Researcher: The target is an NLPA lipoprotein from the Terrabacteria group.

Its sequence: MRYSPPPTALATLALSLTALLAGCDSKTTETTVTSAASTASAADSQSSSQASSSQASSTAATAAAPSSGESVTLRVGATPVPAGELLEFVKPQLAKEGINLEITEFTDYVTPNTALGEGSLDANLFQHQPYLDSFQADRPLNIVPVRPVYLPPLGLYSEKVKALADLPDGATIAVPNDPSNEARALKLLEQGQLLTLKPGAAANAGLEAIESNPRGFKFLELEAAQLPRSLADTDASIVNANYALEVGLNPSRDAILHEEKDSPYVNVLATTGNRADDPNIARLADALTTPQVRDWLLQKYGGSVIPAF

The starting minibinder: MKFYVYFGDRPFEFYFAKDRSEYRFMKQYLRFFYRSRKEKYGSDDVDFYIIDEDGNKYTYEEFIEYLEELEELNR

Predicted structure:
């Protein structure tokens, strides 16, 4: 009540401007500019040239290459890791099949769905099925799942303790504040025997679902994107895998508690309902779920990101 | 439809599926969970079942067949 916060927030504003400088933007800009420049839309070329080349290629192109040798562009929204990296991995193979991916990276959990719903994207890959259901209960955008792709395990991390048993009584724990990921976080804490939940707690139940909290933990509800920063100011934080991986945390290596492979929180390729049977969306979904992708996911992320196919 | 997936007496999660594309998606989704549980416990006894919103109970195989029927009917 007496404490007036010092104006330390002003100093941090200057540093965040420096972080915006060149590295991330130029890499993202170069990729986006090259794919957007002229290839796809300007050439929206005729279906007709397919006739002469289809003879030998059409047997090989049973994968239903687009007409006239023209490629189709799919605009796909993703969080950078692992979804964006996976899309970059499959991009060369899809290009051989006549599909050019334009990958747009997002740093939040809301904008990839609004961009998809308003027609700025053809698909997205960033969210699990319970999140999509909860999102559309509030904002119906006619978004439908197409394919399960990978399980990104939720983890509890700490900069202050190395084991779950070392958390102090009354510890402050940051959790995601969106309904599906808050409920998911509470289920993880119950798995770790840190608290109990009421029987039959709803899939989107928040802190009210706690039946017992014998260690007296205090919960700080934060937007998922803010959870990595909260590690400095909490005893522990539950962090979604995409944000953890972005800051160099690996669920299997660094989490003091993490989800197992039978978790329901599987990330899905999603599109709009009117495109649910689009052959190009189906080819994207197929490219994301090959044995080569399975091996790549396991190798790239050290077994932390689990293929869901 | 709304339905609930169980592993023994432990509710896993609930889901929605309302059209042909969602029935198709849900078959792939449930196959992953069925496999994952078999791999985790090393047995074919996974005690996996589904209860729909009307209280009808399905084995994994019965529910996959049901989704296939719904997908065909909505072709």
């Amino acid at each position: 009540m007496r404490y007036s916060p010092p104006p330390t927030a002003l100093a941090t504003l200057a540093l965040s401007l420096t972080a915006l400088l060149a590295g991330c933007d130029s890499k993202t800009t170069e990729t986006t500019v090259t794919s957007a420049a002229s290839t796809a839309s300007a050439a929206d070329s005729q279906s007709s040239s397919q006739a002469s080349s289809s003879q030998a290629s059409s047997t090989a192109a049973t994968a239903a290459a687009p007409s006239s040798g023209e490629s189709v562009t799919l605009r796909v929204g993703a969080t950078p890791v692992p979804a964006g990296e996976l899309l970059e991995f499959v991009k060369p193979q899809l290009a051989k099949e006549g599909i050019n991916l334009e990958i747009t990276e997002f740093t939040d959990y809301v904008t990839p769905n609004t961009a998809l719903g308003e027609g700025s994207l053809d698909a997205n890959l960033f969210q699990h099925q319970p999140y999509l259901d909860s999102f559309q209960a509030d904002r119906p955008l006619n978004i439908v799942p197409v394919r399960p792709v990978y399980l990104p395990p939720l983890g509890l991390y700490s900069e202050k303790v190395k084991a779950l048993a070392d958390l102090p009584d009354g510890a402050t724990i940051a959790v995601p504040n969106d309904p599906s990921n808050e409920a998911r976080a509470l289920k993880l804490l119950e798995q770790g025997q840190l608290l109990t939940l009421k029987p039959g707690a709803a899939a989107n139940a928040g802190l009210e679902a706690i039946e017992s909290n014998p260690r007296g933990f205090k919960f700080l509800e934060l937007e998922a994107a803010q959870l990595p920063r909260s590690l400095a100011d909490t005893d522990a934080s539950i962090v979604n895998a995409n944000y953890a991986l972005e800051v160099g945390l690996n669920p299997s290596r660094d989490a003091i508690l993490h989800e197992e492979k039978d978790s329901p929180y599987v990330n899905v390729l999603a599109t709009t309902g009117n495109r649910a049977d689009d052959p190009n969306i189906a080819r994207l979904a197929d490219a994301l779920t090959t044995p080569q992708v399975r091996d790549w996911l396991l190798q790239k992320y050290g077994g932390s990101v689990i293929p869901a196919f | 439809m709304k339905f609930y997936v169980y592993f023994g007496d432990r509710p896993f999660e609930f889901y929605f599926a309302k059209d042909r594309s969602e029935y198709r998606f849900m078959k792939q989704y449930l196959r992953f969970f069925y496999r994952s549980r078999k791999e985790k416990y090393g047995s074919d006894d996974v005690d996996f079942y589904i209860i729909d919103e009307d209280g009808n109970k399905y084995t994994y195989e019965e529910f996959i067949e049901y989704l296939e029927e719904l997908e065909e009917l909505n072709r």

Modeller: All structures and outcomes here are computed rather than measured, with changes in binding reflecting how a structure prediction model scores each variant's interface.

Researcher: The first design makes P11L, Y15L and K27R. Binder Tyr15, on the second strand, grazes target Gln129, while neighbouring Pro11 and Lys27 in the first helix have no lasting contact.

Modeller: It is predicted to bind far more weakly than the start, which remains the incumbent. The model cannot place it confidently. So little contact is at stake that the interface offers no explanation, though losing the proline might alter the strand's shape.

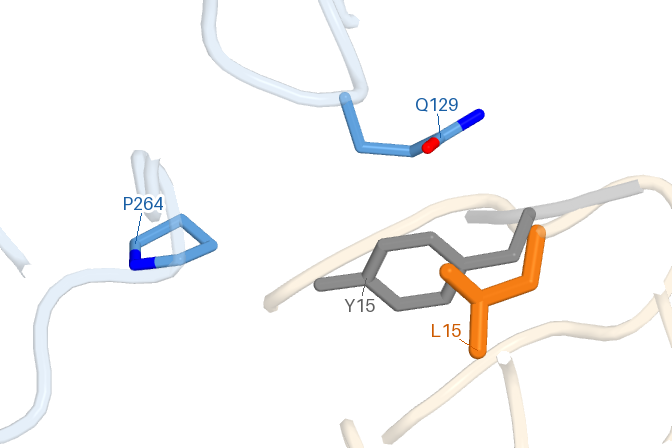
Y15L near target Gln129 and Pro264, overlaid on the earlier pose, with the old side chain gray, the new one orange and target residues blue. In every panel, a dashed line is a polar contact in that particular model; the description keeps to bonds found in a majority of the models.

Researcher: What about F12V, R24F and Y29R? Binder Phe12 rests on target Pro264, and Arg24 forms a salt bridge with target Asp277. Binder Tyr29 lies against the target's Gln129 and Val266 and hydrogen-bonds to its Pro264 backbone.

Modeller: This design is far inferior by the score, and no reliable pose emerges. It removes a charge pair and two aromatic rings together. Arginine probably suits the partly nonpolar site of Tyr29 poorly, but any of the substitutions could be responsible.

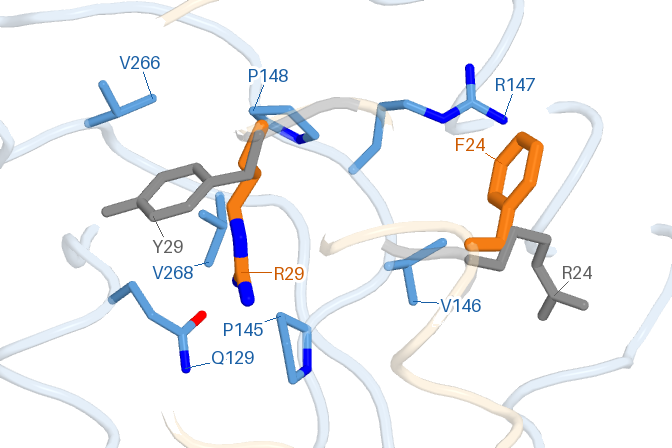
Y29R and R24F overlaid on the earlier pose, with target Gln129, Pro145 to Pro148, Val266 and Val268.

Researcher: Consider E13L, Y15I and S36L. Binder Glu13 skims target Ala203, Tyr15 skims target Gln129, and the helical Ser36 just reaches target Lys261 and Asp262.

Modeller: The set is predicted to be severely damaging. In a shifted pose, Leu13 meets target Pro264, Leu36 lies against target Asp262, and Ile15 makes no stable contact. Leucine cannot hydrogen-bond through its side chain, so it may be a poor neighbour for that charged target loop.

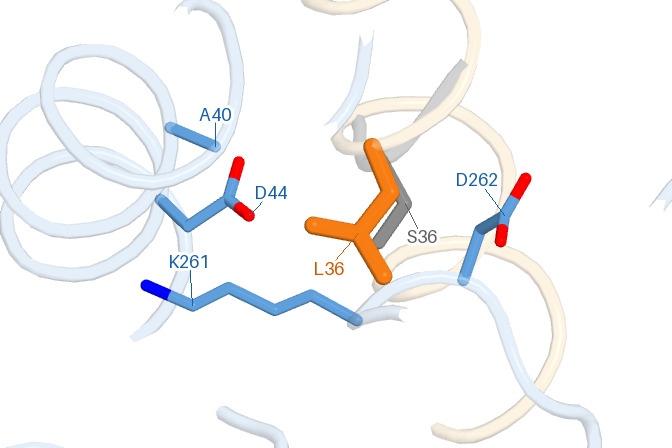
S36L with target Lys261 and Asp262, the old binder overlaid on the new pose.

Researcher: Then R20K, R37S and T59S? In the binder's helix, Arg20 pairs with target Asp277 and Arg37 brushes target Asp262. Thr59, on the fourth strand, has no regular partner.

Modeller: Predicted binding is much weaker, with no trustworthy placement. Lysine keeps the charge but lacks arginine's broad hydrogen-bonding group, and serine removes a positive charge near an aspartate. Either might matter, though they cannot be separated here.

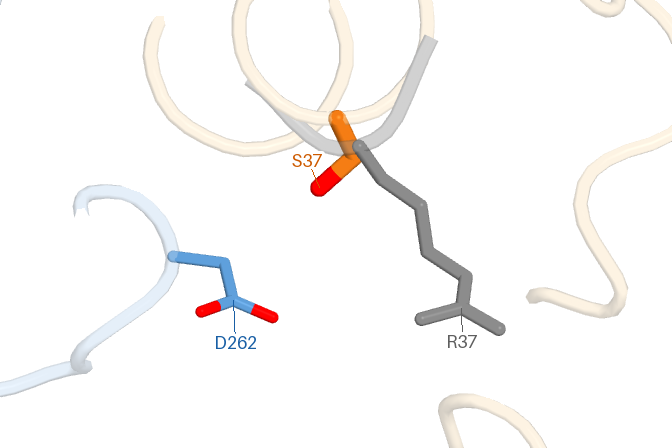
R37S beside target Asp262, overlaid on the earlier pose.

Researcher: How do E13F, Q28K and F32S fare? Binder Glu13 is only just touching target Ala203. Binder Gln28 hydrogen-bonds to target Arg147 and leans on Pro148, and binder Phe32 covers target Val266 and Ala308.

Modeller: By the score they are far inferior, and the pose is uncertain. Serine would leave a hydrophobic patch uncovered, and lysine would bring positive charge toward target Arg147. Both are plausible costs.

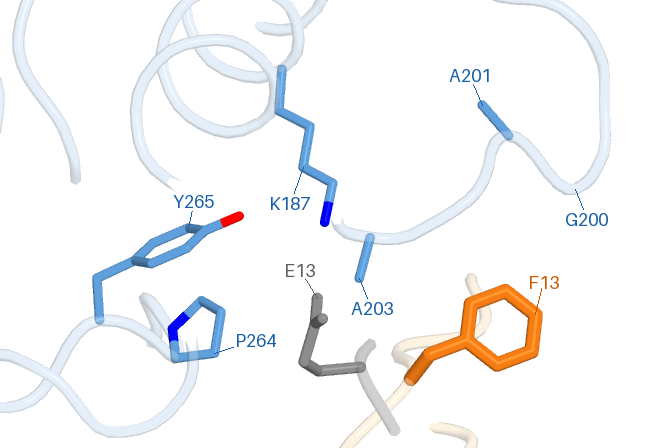
E13F overlaid on the earlier pose, among target Lys187, Ala203, Pro264 and Tyr265.

Researcher: Take E13I, F33L and S36Q. Binder Phe33 sits on target Ser263, Pro264 and Val266. Glu13 and Ser36 have their faint contacts with target Ala203 and the Lys261–Asp262 loop, respectively.

Modeller: This design is predicted to bind more tightly and becomes the incumbent. The pose shifts, with Ile13 against target Pro130 and Pro264, and Leu33 keeping only Pro264. Gln36 lies along target Lys261 and Asp262, hydrogen-bonding to the Lys261 backbone. Binder Tyr15 settles onto target Gln129, while Arg20 loses its salt bridge.

Glutamine's reach and amide probably suit that loop, and isoleucine suits the proline rings. Hydrophobicity at 13 is no guarantee, however, since leucine and phenylalanine appeared in inferior designs.

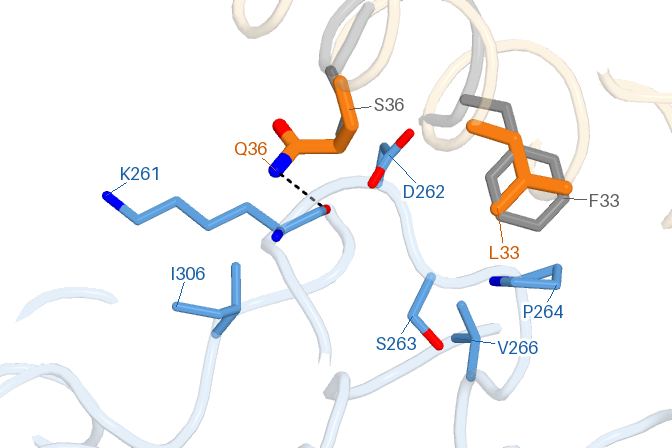
F33L and S36Q beside target Lys261 to Pro264, Val266 and Ile306.

Researcher: On that incumbent come Y23A, K27R and R31E. None of these binder helix residues has a persistent target contact.

Modeller: They are predicted to be tolerated, scoring about the same, so the incumbent stays. The replacements make no lasting contacts either, although the pose shifts and binder Tyr15 leaves target Gln129. Positions outside the interface can apparently accept even a charge reversal.

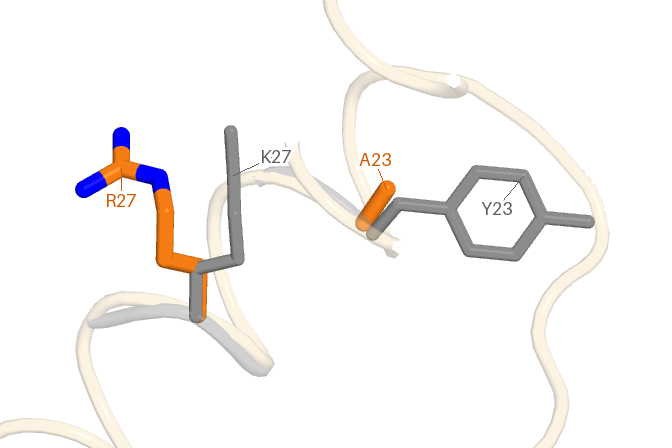
Y23A and K27R, with no target residue near enough to be drawn.

Researcher: And F14E, Q28Y and K57E? Binder Phe14 lies against target Asp133, Gln28 now rests on target Pro148, and Lys57 on the fourth strand has no steady partner.

Modeller: The combination is predicted to be advantageous and is carried forward as the incumbent. With some movement of the pose, Tyr28 covers target Arg147 and Pro148, and binder Arg24 gains a hydrogen bond to the target's Ala276 backbone. Glu14 only grazes target Asp133 and Ala203, and Glu57 stays free. An aromatic face fits well against arginine and proline, making Tyr28 an attractive explanation, though it is not tested alone.

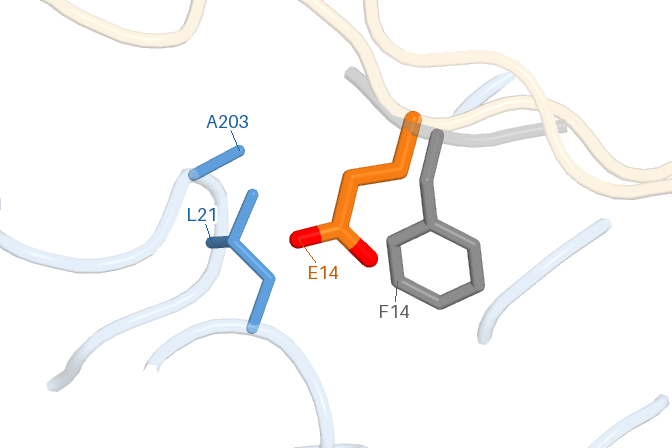
F14E near target Leu21 and Ala203, the old binder overlaid on the new pose.

Researcher: What follows from E14M, Q36H and D45S? Binder Glu14 has those light contacts, Gln36 bonds to the target's Lys261 backbone and touches Asp262, and binder Asp45 is in a loop without stable target contact.

Modeller: The design is predicted to bind much more weakly. The pose shifts, Met14 skims target Asp133, and Ser45 finds no partner. His36 lies against target Lys261 and Asp262 but lacks the hydrogen bond. As with leucine there, filling the space may be insufficient without glutamine's flexible amide.

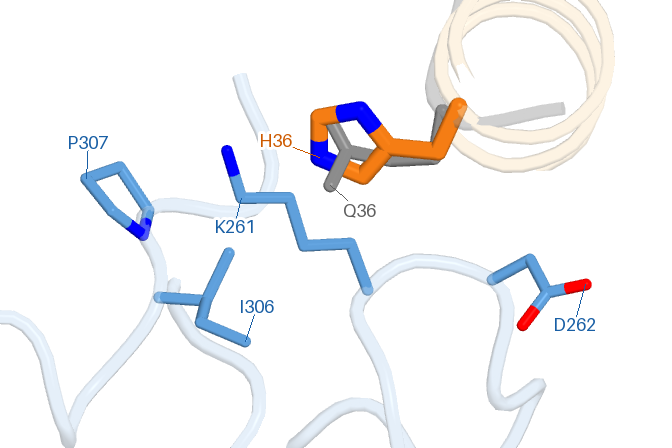
Q36H with target Lys261, Asp262, Ile306 and Pro307.

Researcher: Suppose the substitutions are G8P, F32Y and G55P. Binder Phe32 now contacts target Leu151, Val266, Ile306 and Ala308. Gly8, in a loop, brushes target Tyr3, and Gly55 on the fourth strand has no regular contact.

Modeller: They are predicted to be highly damaging, and the binder adopts a different pose. Tyr32 hydrogen-bonds to the target's Lys261 backbone and keeps Val266 and Ala308, but loses Leu151 and Ile306. Pro8 makes no lasting contact, while Pro55 meets target Leu10. The hydroxyl may pull the ring from its nonpolar seat, and prolines replacing flexible glycines could also strain the fold.

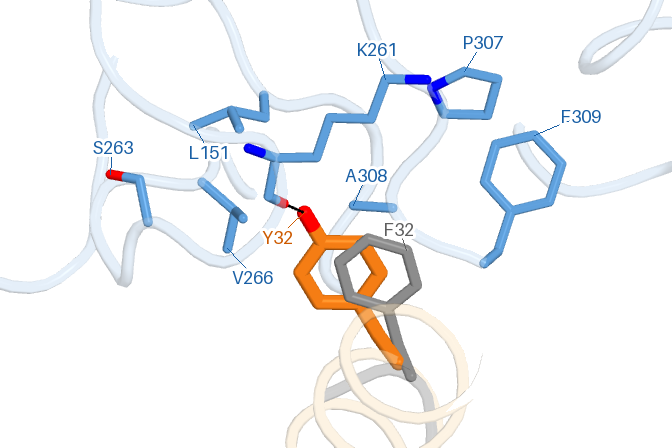
F32Y among target Leu151, Lys261, Val266 and Ala308.

Researcher: Now S21N, F32W and D47N. Binder Phe32 is in that same hydrophobic site, Ser21 grazes target Ala276, and the loop residue Asp47 grazes target Tyr3.

Modeller: The result is inferior by the score, again in a different pose. Asn21 rests on target Ala276, and Asn47 loses contact. Trp32 touches target Val266, Ala308 and Phe309 and bonds to the Pro307 backbone, but it too gives up Leu151 and Ile306. The larger ring may not fit where phenylalanine does.

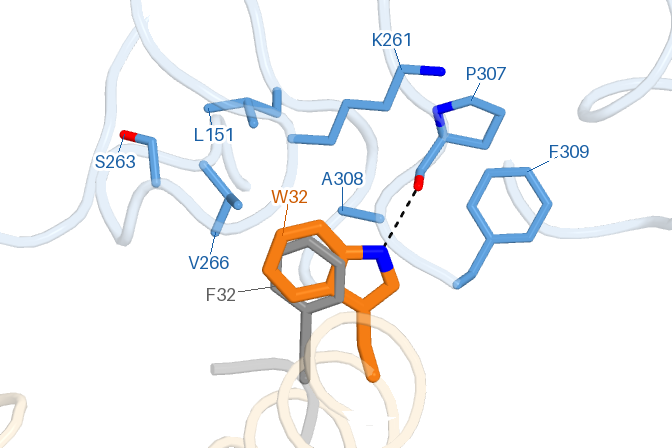
F32W among target Leu151, Val266, Pro307, Ala308 and Phe309.

Researcher: What of E14K, S43I and E57Q? Binder Glu14 lightly touches target Asp133 and Ala203, while Ser43, in a loop, and Glu57 have no consistent partners.

Modeller: Binding is predicted to be weaker. The pose shifts, Lys14 merely brushes target Asp133 without a salt bridge, and Ile43 and Gln57 remain out of contact. These contacts do not explain the loss.

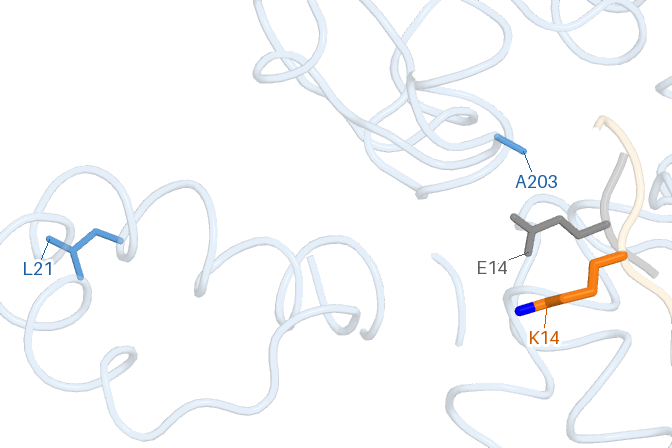
E14K near target Leu21 and Ala203.

Researcher: Another design has Y15F, S43E and D45N. Binder Tyr15 rests on target Gln129, and neither loop residue engages the target steadily.

Modeller: Predicted binding is essentially unchanged, and the incumbent is retained. Phe15 only skims target Asp133, and the loop residues stay free. As the pose shifts, binder Phe12 gains a backbone hydrogen bond with target Lys187, Glu14 settles on target Ala203, and Gln36 on target Lys261. The tyrosine hydroxyl seems dispensable, or these gains offset its loss.

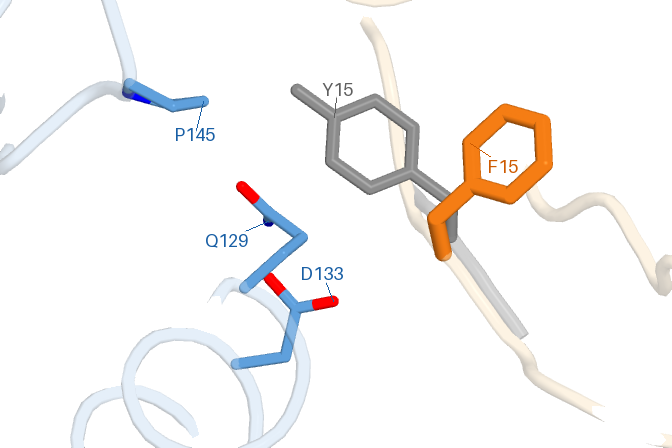
Y15F with target Gln129, Asp133 and Pro145.

Researcher: How about K2Y, G8V and R35W? Binder Lys2, on the first strand, and Gly8 brush target Leu21 and Tyr3, respectively. Binder Arg35 hydrogen-bonds to the target's Phe309 backbone but sits near the like-charged target Arg294.

Modeller: This one is far inferior by the score and has no dependable pose. Removing the repulsion may not repay the loss of arginine's hydrogen bond, or valine may distort a loop that needs glycine.

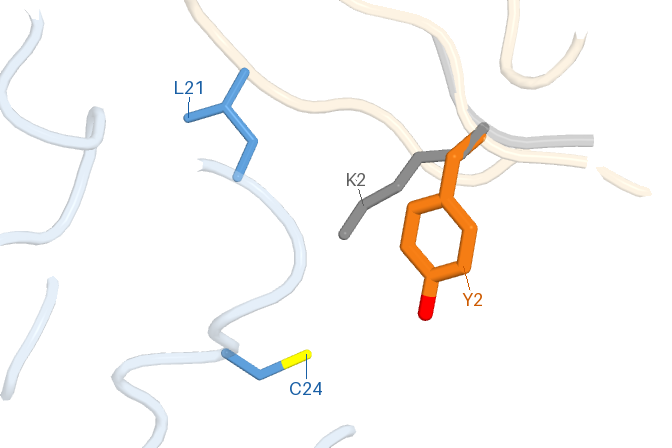
K2Y near target Leu21 and Cys24, overlaid on the earlier pose.

Researcher: Consider G8K, S21D and F32N. Binder Gly8 and Ser21 just reach target Tyr3 and Ala276, and Phe32 occupies the patch around target Leu151 and Val266.

Modeller: Much weaker binding is predicted, in a different pose. Lys8 has no stable contact, and Asp21 meets target Val144. Asn32 touches target Ala308 and Phe309, bonding to the latter's backbone, but abandons Leu151, Val266 and Ile306. As with tyrosine and tryptophan, a new hydrogen bond seems poor compensation for lost nonpolar contact.

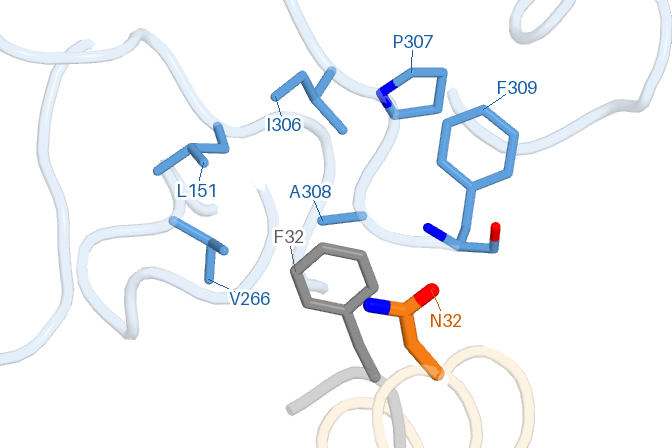
F32N among target Leu151, Val266 and Ile306 to Phe309.

Researcher: And Y4E, R20H and F25L? Binder Tyr4, on the first strand, has no lasting target contact, and Arg20 is again paired with target Asp277. Binder Phe25 spans target Gln129, Pro145, Val146, Arg147, Pro148 and Val268.

Modeller: Together they are predicted to be very damaging. Leu25 keeps the stretch from target Pro145 to Pro148 but misses Gln129 and Val268, and neither His20 nor Glu4 engages the target. In the shifted pose, binder Arg24 loses its bond to target Ala276. Binder Ile13, Tyr15 and Gln36 gain contacts with target Tyr265, the Pro264 backbone and Lys261, respectively. Those gains apparently cannot offset a less filled pocket and a lost charge pair, and Glu4 might also unsettle the fold.

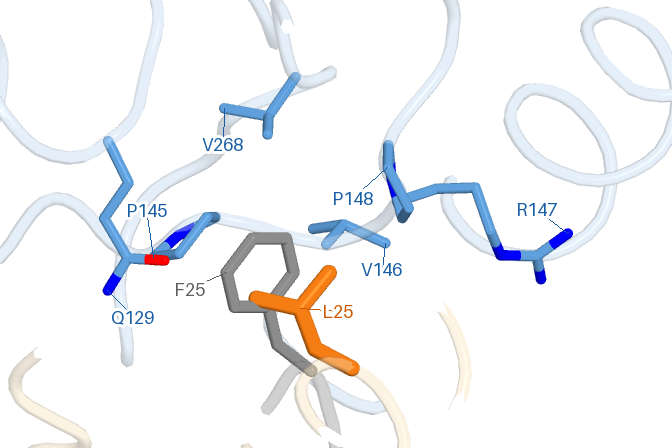
F25L with target Gln129, Pro145 to Pro148 and Val268.

Researcher: What happens with F12L, Y15L and D45N? Binder Phe12 rests on target Pro264, Tyr15 on target Gln129, and Asp45 has no regular contact.

Modeller: The design is superior by the score and replaces the incumbent. Leu12 keeps target Pro264, Leu15 grazes target Gln129 and Asp133, and Asn45 stays free. The pose shifts, bringing binder Ile13 back onto target Pro130 and letting Arg37 hydrogen-bond to the target's Asp262 backbone. Smaller strand residues may let the binder settle more closely. Y15L also appeared in the much weaker first design, so that loss probably owed more to its companions or background.

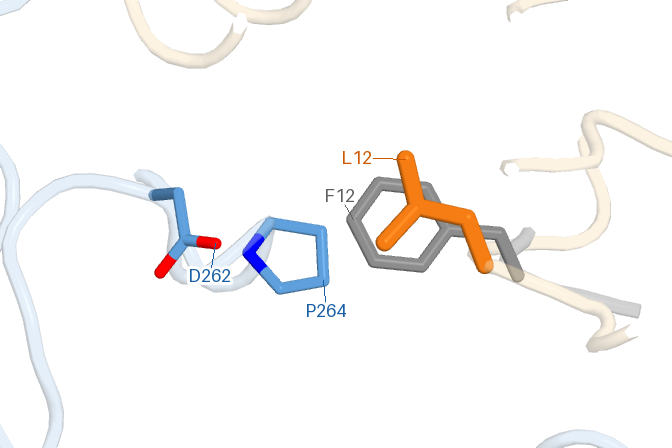
F12L beside target Asp262 and Pro264.

Researcher: Which design is best overall?

Modeller: That one, combining F12L, E13I, F14E, Y15L, Q28Y, F33L, S36Q, D45N and K57E. It is predicted to bind far more tightly than the start, with a confidently modelled interface.

Its sequence: MKFYVYFGDRPLIELFAKDRSEYRFMKYYLRFLYRQRKEKYGSDNVDFYIIDEDGNEYTYEEFIEYLEELEELNR

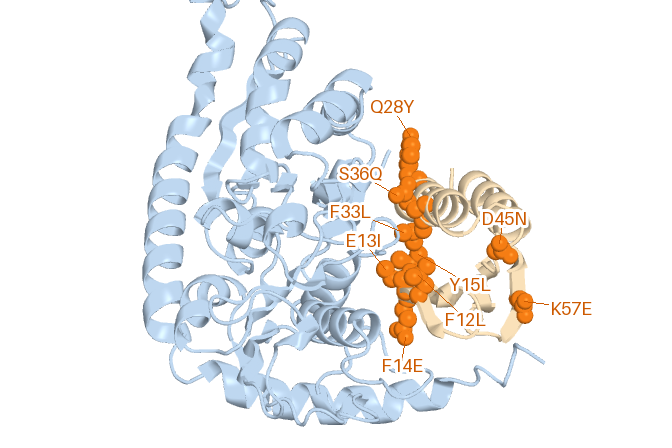
The whole final complex, target pale blue and binder pale orange, with side chains that differ from the start as orange spheres.

Researcher: What does this target want from a binder?

Modeller: Substitutions come in groups, so individual preferences are inferences. The predictions favor an aromatic helix face: Phe25 across target Pro145 to Pro148 and Val268, Tyr28 on target Arg147 and Pro148, Tyr29 by target Gln129, Pro264 and Val266, and Phe32 on target Leu151, Val266 and Ala308. Aliphatic binder residues at 12, 13 and 33 gather around target Pro264.

At the edges, they favor binder Gln36 and Arg37 bonding to the target backbone at Lys261 and Asp262. Positive binder residues meet target acids: Arg20 and Arg24 with Asp277, Lys40 with Glu260 and Asp262, and Arg10 with Glu190.

The predictions argue against replacing binder Phe32, shrinking Phe25, putting a positive charge at 28 or 29, or losing the amide at 36, and they suggest caution with Gly8 and Pro11. Binder positions 23, 27, 31 and 45 appear to leave room for variation.